# Side-chain replacements in a minibinder against a circadian clock-controlled protein-like target

Target, a circadian clock-controlled protein-like chain: MFSKQYFVVLLLAYVANCEKSYLPPYIVPCEFKSDDFVDCVKNQIEIALPLFTLGIPEMDVPSIDPVHLKNIEILGNGLNLTFSEAKMHGLSQAKLTELKVQLSKGEGKFSLSFKSNMNLTAKYVADGKILILPIKGNGDALVDAQGVEVHIDSKLIHEKDSKGDHMKLATPKYRYTIERTVFDLKNLFNGNKQLAETTLQFANENWQQLMDELSPPAIKQIVKTVVKAINKFLSKVDIHEIIKGYTED

Starting binder, 89 residues: GKTYNQEDSEDRKAYKARAKELAKKARAGDDEADEELIRLVAKHYPRSVLESLARAFGIPEETWKNMDDKRLVRTFFRALRVNKEFLAQ

The predicted pose of the binder on its target:
């Protein structure tokens, strides 16, 4: 006995599955029960990464190259330093360095590490001291952070809705390293060449100590943007669309 | 390379808050606060930063090379006060 009700239910299931076929072709699912599942996932993320960072308009996943940063303000303690209209370039050239995925019907784990050059362009205003050196100026800024490696550790949870079982990165924590930074700040000291060159020489000789002050608020926004983009993507797909043969026990 | 953690900023905040208080007192003429500020700065920054600072202000290498960190910081503060007064005119 096959009534119209069973046919309609089967048709609706078929249509829902076809709608999920909007995955970009560069996202190729790995077989959950394969002996090489983790290596497959790592390889697929490496292939997908440059394209994912440019966004997936069909899934409302925004581009993250450039990352648009809210104003970075380092105020008080003798320094007023702001960066505005800030953009960070480079994530489309990032390389995956580590991936760990532990799936669970409850709470799993997700660890993602990548290495990228990160080139920040902005307008700056500086008045006060950076480290213990007086600094004053306003103009164009370039901060070229080289070999930035970011490590993100997150819980991996399920959120179920009418469209499926969606994975989500929850309570992400991060740490990072930077190999080198070069600063180029225009119009320091109202164009006084000697003071500007001396200040930039000091800043570039001591880039690591300066990045102790400058990098935390920028990296925080970058990590938040990356996680948000991943979660936007995950919210649009059922786990079985991106992991073949996934079973919960 | 130095590893940065999202919790790392608390030590920097503590340094900044203390340095701000001492600098305010030192500007008001508190010599004990000025001396404590010198000690705090000398402890907080590595020697290489302090040397870079001496170079930036043109302090001769033969003058700062044999100074300890506190004396180097004190010398920089003196040099900064002289330059700040010139620029303010």
């Amino acid at each position: 006995m096959f009534s119209k009700q069973y046919f309609v239910v089967l048709l609706l299931a078929y249509v829902a599955n076809c709608e999920k076929s909007y995955l970009p072709p560069y996202i190729v699912p790995c077989e959950f029960k394969s002996d090489d599942f983790v290596d497959c996932v790592k390889n697929q993320i490496e292939i997908a990464l440059p394209l994912f960072t440019l966004g997936i308009p069909e899934m409302d996943v925004p581009s993250i190259d450039p990352v648009h940063l809210k104003n970075i303000e380092i105020l008080g303690n003798g320094l007023n330093l702001t960066f505005s209209e800030a953009k960070m370039h480079g994530l489309s050239q990032a390389k995956l360095t580590e991936l760990k995925v532990q799936l669970s019907k409850g709470e799993g784990k997700f660890s993602l590490s990548f290495k990228s050059n990160m080139n920040l362009t902005a307008k700056y205003v500086a008045d006060g001291k950076i480290l213990i050196l007086p600094i004053k100026g306003n103009g164009d800024a370039l901060v070229d952070a080289q070999g930035v490696e970011v490590h993100i550790d997150s819980k991996l949870i399920h959120e179920k809705d009418s469209k499926g079982d969606h994975m989500k990165l929850a309570t992400p924590k991060y740490r990072y390293t930077i190999e080198r930074t070069v600063f180029d700040l225009k119009n320091l000291f109202n164009g006084n060449k000697q003071l500007a060159e001396t200040t930039l020489q000091f800043a570039n000789e001591n880039w690591q100590q300066l990045m102790d002050e400058l990098s935390p608020p920028a990296i925080k926004q970058i990590v938040k943007t990356v996680v948000k983009a991943i979660n936007k993507f995950l919210s649009k797909v059922d786990i079985h669309e991106i992991i073949k043969g996934y079973t919960e026990d | 390379g130095k590893t940065y953690n999202q919790e790392d900023s608390e030590d920097r905040k503590a340094y900044k808050a203390r340095a701000k208080e001492l600098a305010k007192k030192a500007r008001a003429g508190d010599d004990e606060a000025d001396e404590e500020l010198i000690r705090l700065v000398a402890k907080h920054y590595p020697r290489s930063v302090l040397e870079s600072l001496a170079r930036a202000f043109g302090i001769p290498e033969e003058t700062w090379k044999n100074m300890d960190d506190k004396r180097l910081v004190r010398t920089f503060f003196r040099a900064l006060r002289v330059n700040k007064e010139f620029l303010a005119q």

The site includes a helical stretch of the target from Q194 to S215, a strand from K173 to I178, and the loop around L131 and I132. All structures and binding outcomes here are computed, not measured.

Each candidate is made from the best design so far, called the template, and compared with it. The first template is the starting binder, which has no reliably modelled position on the target.

## N5E, K16Q, Y45W and V49Y

These replacements alter binder loop residues N5 and Y45, K16 in helix 1 and V49 in helix 3, none of which has known contacts yet. The binder bearing them is predicted to stick to the target worse than the template. Its placement is also uncertain, so contacts cannot explain the loss.

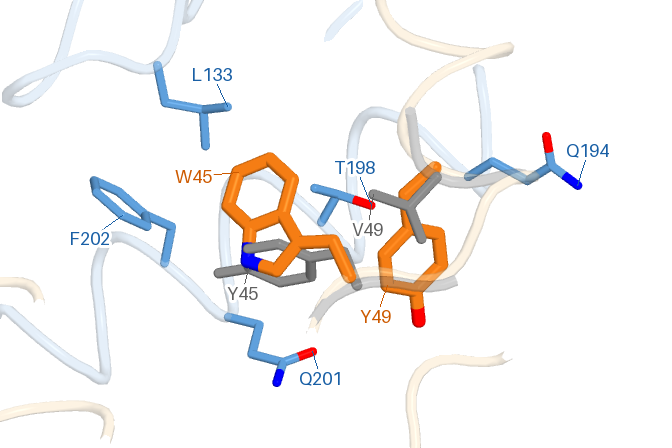
V49Y and Y45W near target L133, T198 and F202, with the old binder overlaid on the new pose, old side chains gray, new ones orange and target residues blue. The close-ups each come from a single predicted structure, whose polar contacts are dashed; the discussion ignores those that don't recur across predictions.

## V49H

Once V49H alone is introduced into helix 3, the binder becomes a weaker binder in the prediction. Histidine is larger and more polar than valine, but neither design docks reliably enough to show whether that matters.

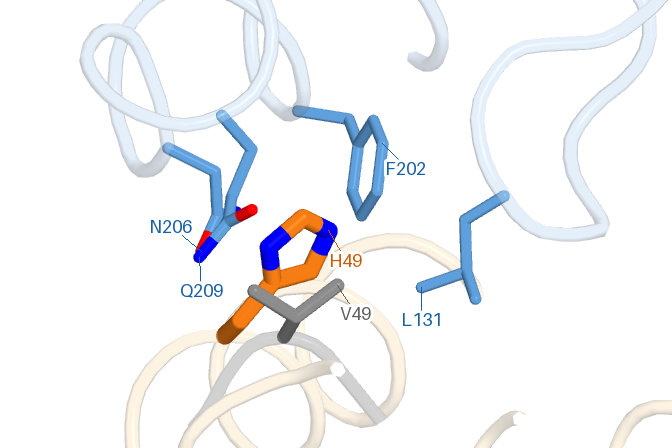
V49H with target L131, F202, N206 and Q209.

## G1Q

G1 opens the binder's N-terminal loop and has no side chain. The G1Q variant shows better predicted binding and becomes the template. The binder now has a defined pose, with Q1 resting against target T177 and hydrogen bonding to it. This contact may help settle the loop along the target strand.

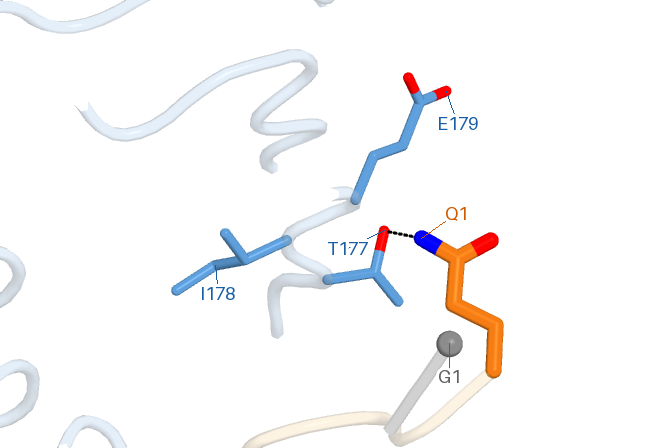
G1Q with target T177, I178 and E179.

## Y4R, D8N, Y45M and L53M

Binder Y4 pairs its backbone with target Y176, packs against Y176, I178 and D212, and hydrogen bonds to D212 and the Q208 backbone. Binder D8 grazes target P216, while binder Y45 lies against target L131 and binder L53 against target I132 and F202. With all four replaced, predicted affinity is diminished versus the template. The pose is no longer dependable, and no single replacement can be blamed.

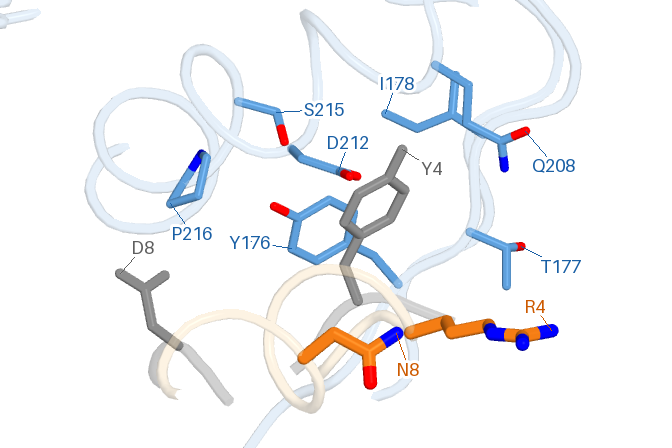
Y4R and D8N, overlaid on the template's pose, near target Y176, D212 and P216.

## Y4M, N5D, K16A and K20A

Besides the well-connected Y4, this candidate replaces binder N5, which brushes target Y174 and R175, and binder K16 and K20, which just reach target N77. Against the target, this form is predicted to perform worse than the template. Its docking is uncertain. Losing the tyrosine is a plausible cause, though the group does not isolate it.

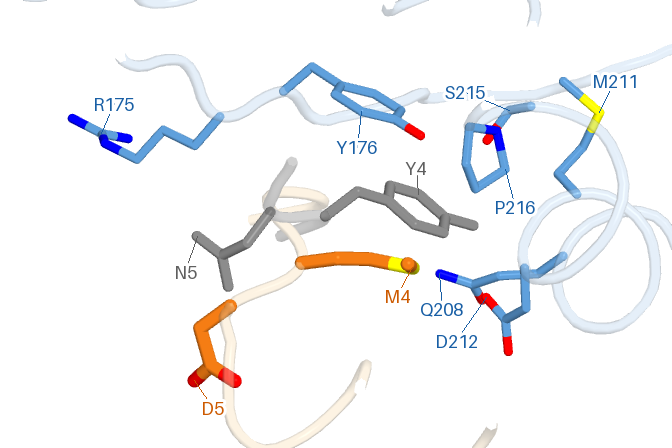
Y4M and N5D, overlaid on the template's pose, near target R175, Y176 and D212.

## Y45K

Binder Y45, in the loop before helix 3, leans on target L131. The binder bearing Y45K is expected to stick worse than the template. No clear pose survives, perhaps because a charged lysine is a poor partner for a nonpolar leucine.

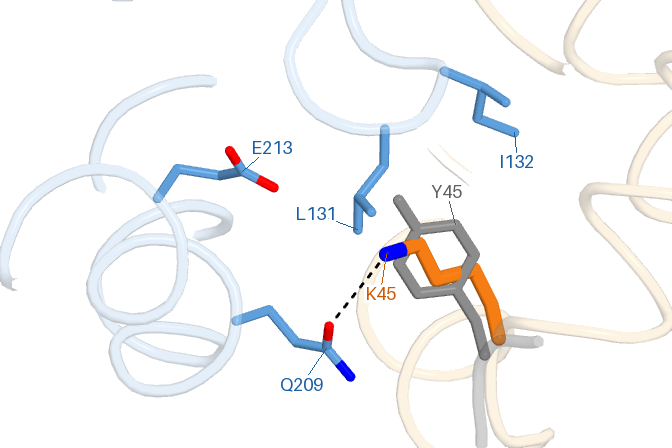
Y45K with target L131, I132, Q209 and E213.

## K20R

Binder K20, in helix 1, makes only glancing contact with target N77. Once K20R is introduced, modelled binding is about as tight as before, and the template stays. Arginine keeps both the positive charge and the faint contact.

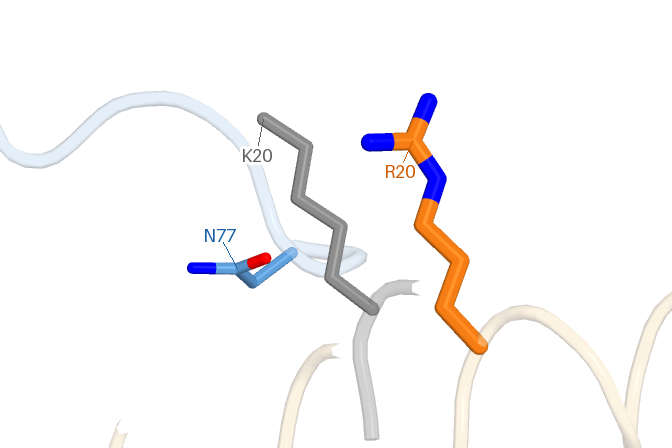
K20R with target N77.

## Y4D

Here binder Y4, which sits against target Y176, I178 and D212, is replaced on its own. The Y4D variant shows poorer predicted binding and has no settled pose. Aspartate probably cannot fill the ring's space, and its charge may repel target D212.

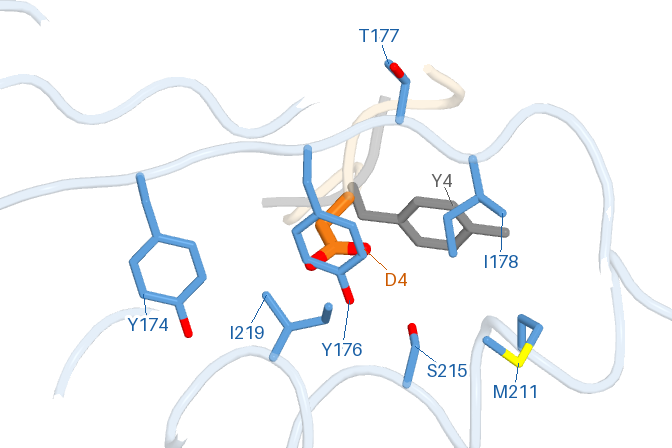
Y4D, overlaid on the template's pose, near target Y174, Y176 and I178.

## Y45L, I59K, P60Q and T63V

Binder Y45 rests on target L131, while I59, P60 and T63 in helix 3 have no lasting target contacts. With these four replacements, computed affinity improves, and the candidate becomes the template.

L45 only skims target L131, and K59, Q60 and V63 make no consistent contact. Elsewhere, binder R12 gains a hydrogen bond to the target D212 backbone and binder V49 meets target L131, while binder V41 leaves target I132. Removing a proline may steady helix 3, but the gain belongs to the group.

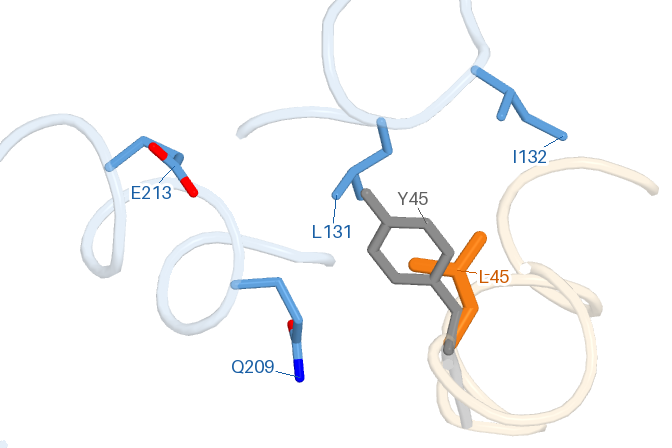
Y45L with target L131, I132, Q209 and E213.

## S48A

Binder S48, in helix 3, lies just within reach of target N206. The S48A form is predicted to perform on a par with the template and is not carried forward. Alanine keeps the marginal contact, and binder A56 now packs against target L133. The serine hydroxyl appears dispensable.

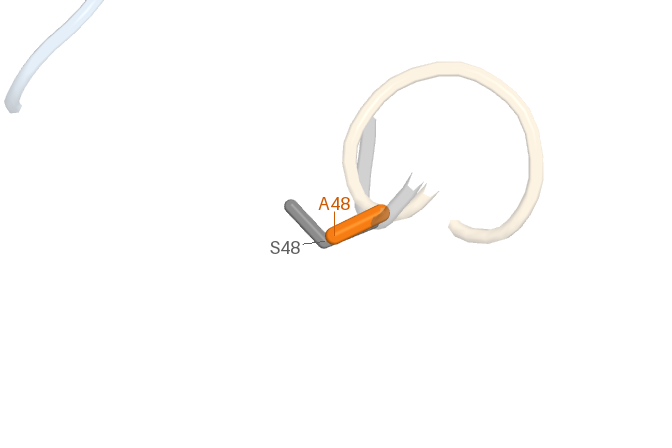
S48A, with no target residue near enough to draw.

## K2D

Binder K2, in the N-terminal loop, forms a salt bridge with target D212. The binder bearing K2D is predicted to stick far worse than the template. Its position becomes uncertain, probably because reversing the charge turns attraction into repulsion.

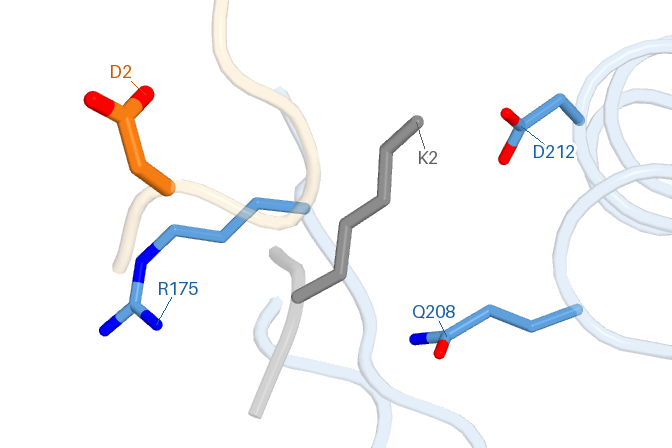
K2D, overlaid on the template's pose, near target R175, Q208 and D212.

## L53R

Binder L53, in helix 3, nestles against target I132, L133 and F202. Once L53R is introduced, predicted binding becomes much weaker, with no trustworthy pose. This hydrophobic patch likely has no way to compensate for burying arginine's charge.

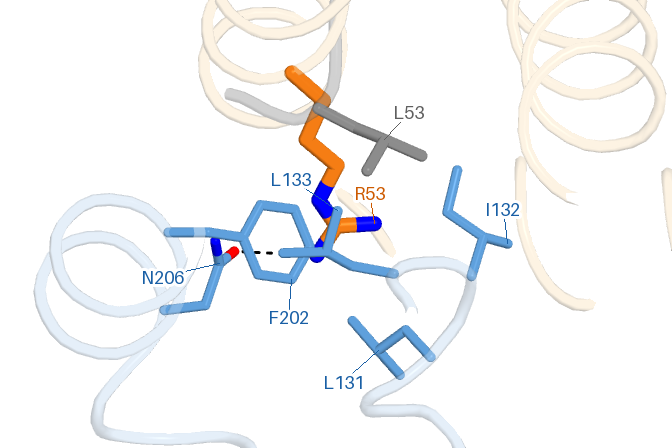
L53R with target L131, I132, L133, F202 and N206.

## V49S

One helical turn earlier, binder V49 packs against target L131, F202, N206 and Q209. The V49S variant shows far poorer computed binding and no longer docks convincingly. Small, polar serine and larger histidine both fare badly here, suggesting a preference for a compact nonpolar side chain.

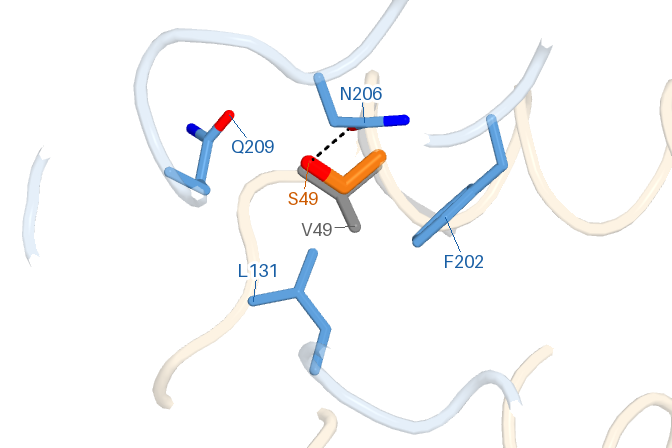
V49S with target L131, F202, N206 and Q209.

## Y4N

This candidate puts a neutral amide in place of the binder tyrosine that contacts target Y176, I178, Q208 and D212. With Y4N, expected affinity falls below the template's.

The pose shifts, and N4 holds no stable contact. Binder K2, T3 and Q6 lose interactions with target D212, R175 and Y174, respectively. Binder S52 gains contact with target E205, and binder A56 with target T198, evidently without making up the loss. Since asparagine is uncharged, repulsion cannot be the whole story at position 4: the tyrosine seems to anchor the entire loop.

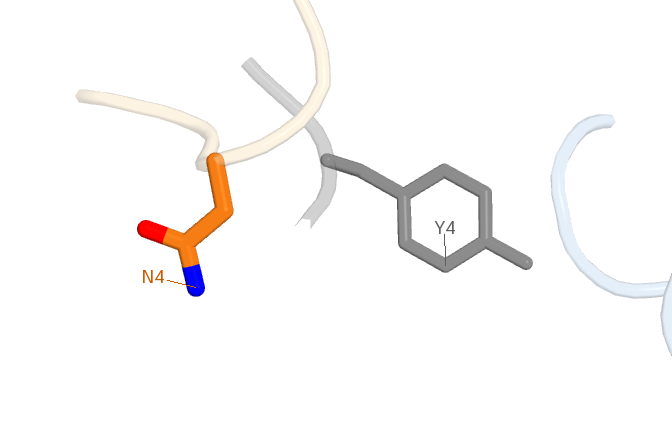
Y4N, with the old binder overlaid on the new pose and no target residue near enough to draw.

## L72R

Binder L72, in helix 4, has no persistent contact with the target. The L72R form is predicted to perform far better than the template and takes its place.

R72 forms a salt bridge with target D127 and packs against target K136, despite their like charges. The pose shifts: binder D34 forms a salt bridge with target K129, binder L37 meets target N77, and binder Q6 pairs its backbone with target Y174. Binder Y4 loses its bond to target Q208, and binder V49 leaves target L131 and F202. The new charge pairs probably outweigh these losses.

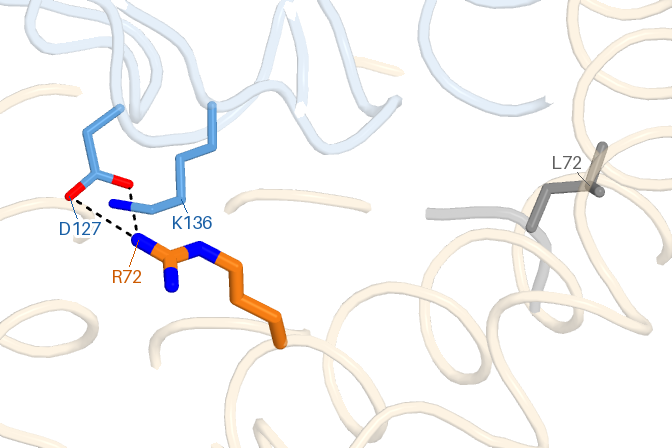
L72R with target D127 and K136, the old binder overlaid on the new pose.

## T3H

Binder T3, in the N-terminal loop, lies against target R175. The binder bearing T3H is predicted to stick about as well as the template, which is retained. H3 contacts target T177 instead, while binder Q1 gains packing with target T177 and binder K2 with target D212. The exchanges appear to balance.

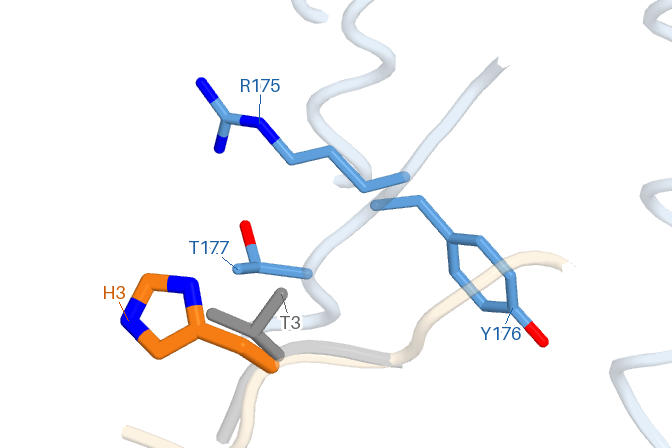
T3H with target R175, Y176 and T177.

## Y4W, Y15K, L45F and N83K

Binder Y4 engages target Y176, I178 and D212, and Y15 in helix 1 grazes target N77. Binder L45 packs against target L131, and N83 in helix 4 against target I132. Once all four are replaced, modelled binding becomes far weaker and the pose is unresolved. Larger rings may crowd the interface, or lysine may suit I132 poorly, but these effects cannot be separated.

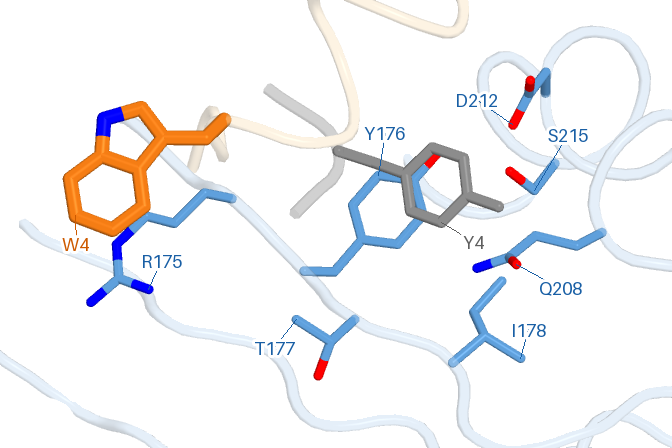
Y4W, overlaid on the template's pose, near target Y176, I178 and D212.

## R55L

Binder R55, in helix 3, forms a salt bridge with target E205. The R55L variant shows far poorer predicted binding and lacks a reliable pose. Leucine cannot pair with glutamate, which likely costs the helix an important hold.

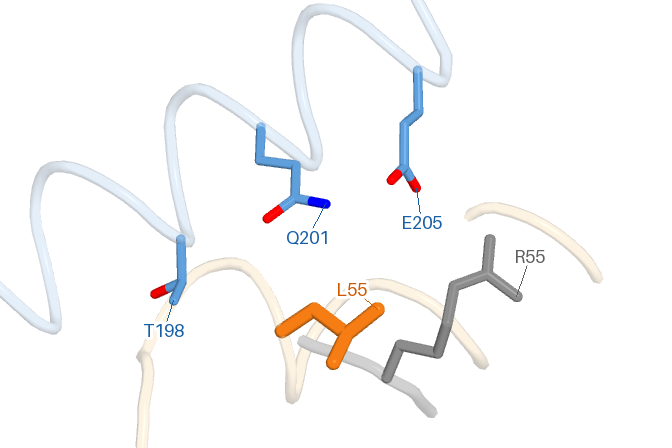
R55L, overlaid on the template's pose, near target T198, Q201 and E205.

## What the target wants from a binder

The best design carries G1Q, Y45L, I59K, P60Q, T63V and L72R. It has a confidently modelled interface and is predicted to bind far better than the starting binder.

Final sequence: QKTYNQEDSEDRKAYKARAKELAKKARAGDDEADEELIRLVAKHLPRSVLESLARAFGKQEEVWKNMDDKRRVRTFFRALRVNKEFLAQ

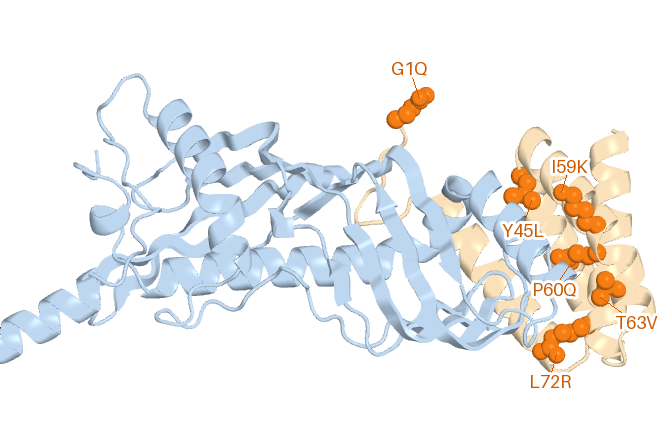
The final complex, with the target pale blue, the binder pale orange and side chains that differ from the start as orange spheres.

The predictions favor an N-terminal loop whose backbone pairs with target Y174 and Y176, with tyrosine at binder position 4 packed against target Y176, I178 and D212. Glutamine at position 1 helps early on, though its contact does not persist in the final model.

They also favor nonpolar side chains at the center: binder L45 beside target L131, binder L53 on target I132 and F202, and compact V49 against target N206 and Q209. Binder K59, Q60 and V63 ultimately reach the target helix between Q194 and Q201, but their individual value is untested.

Around this center, the models favor positive side chains facing target acids: binder K2 with D212, R55 with E205 and R72 with D127. Positions 3, 20 and 48 tolerate the replacements tried. The predictions argue against removing or reversing the paired charges, shrinking Y4 to a small polar residue, making position 49 polar, or placing a positive charge at 45 or 53.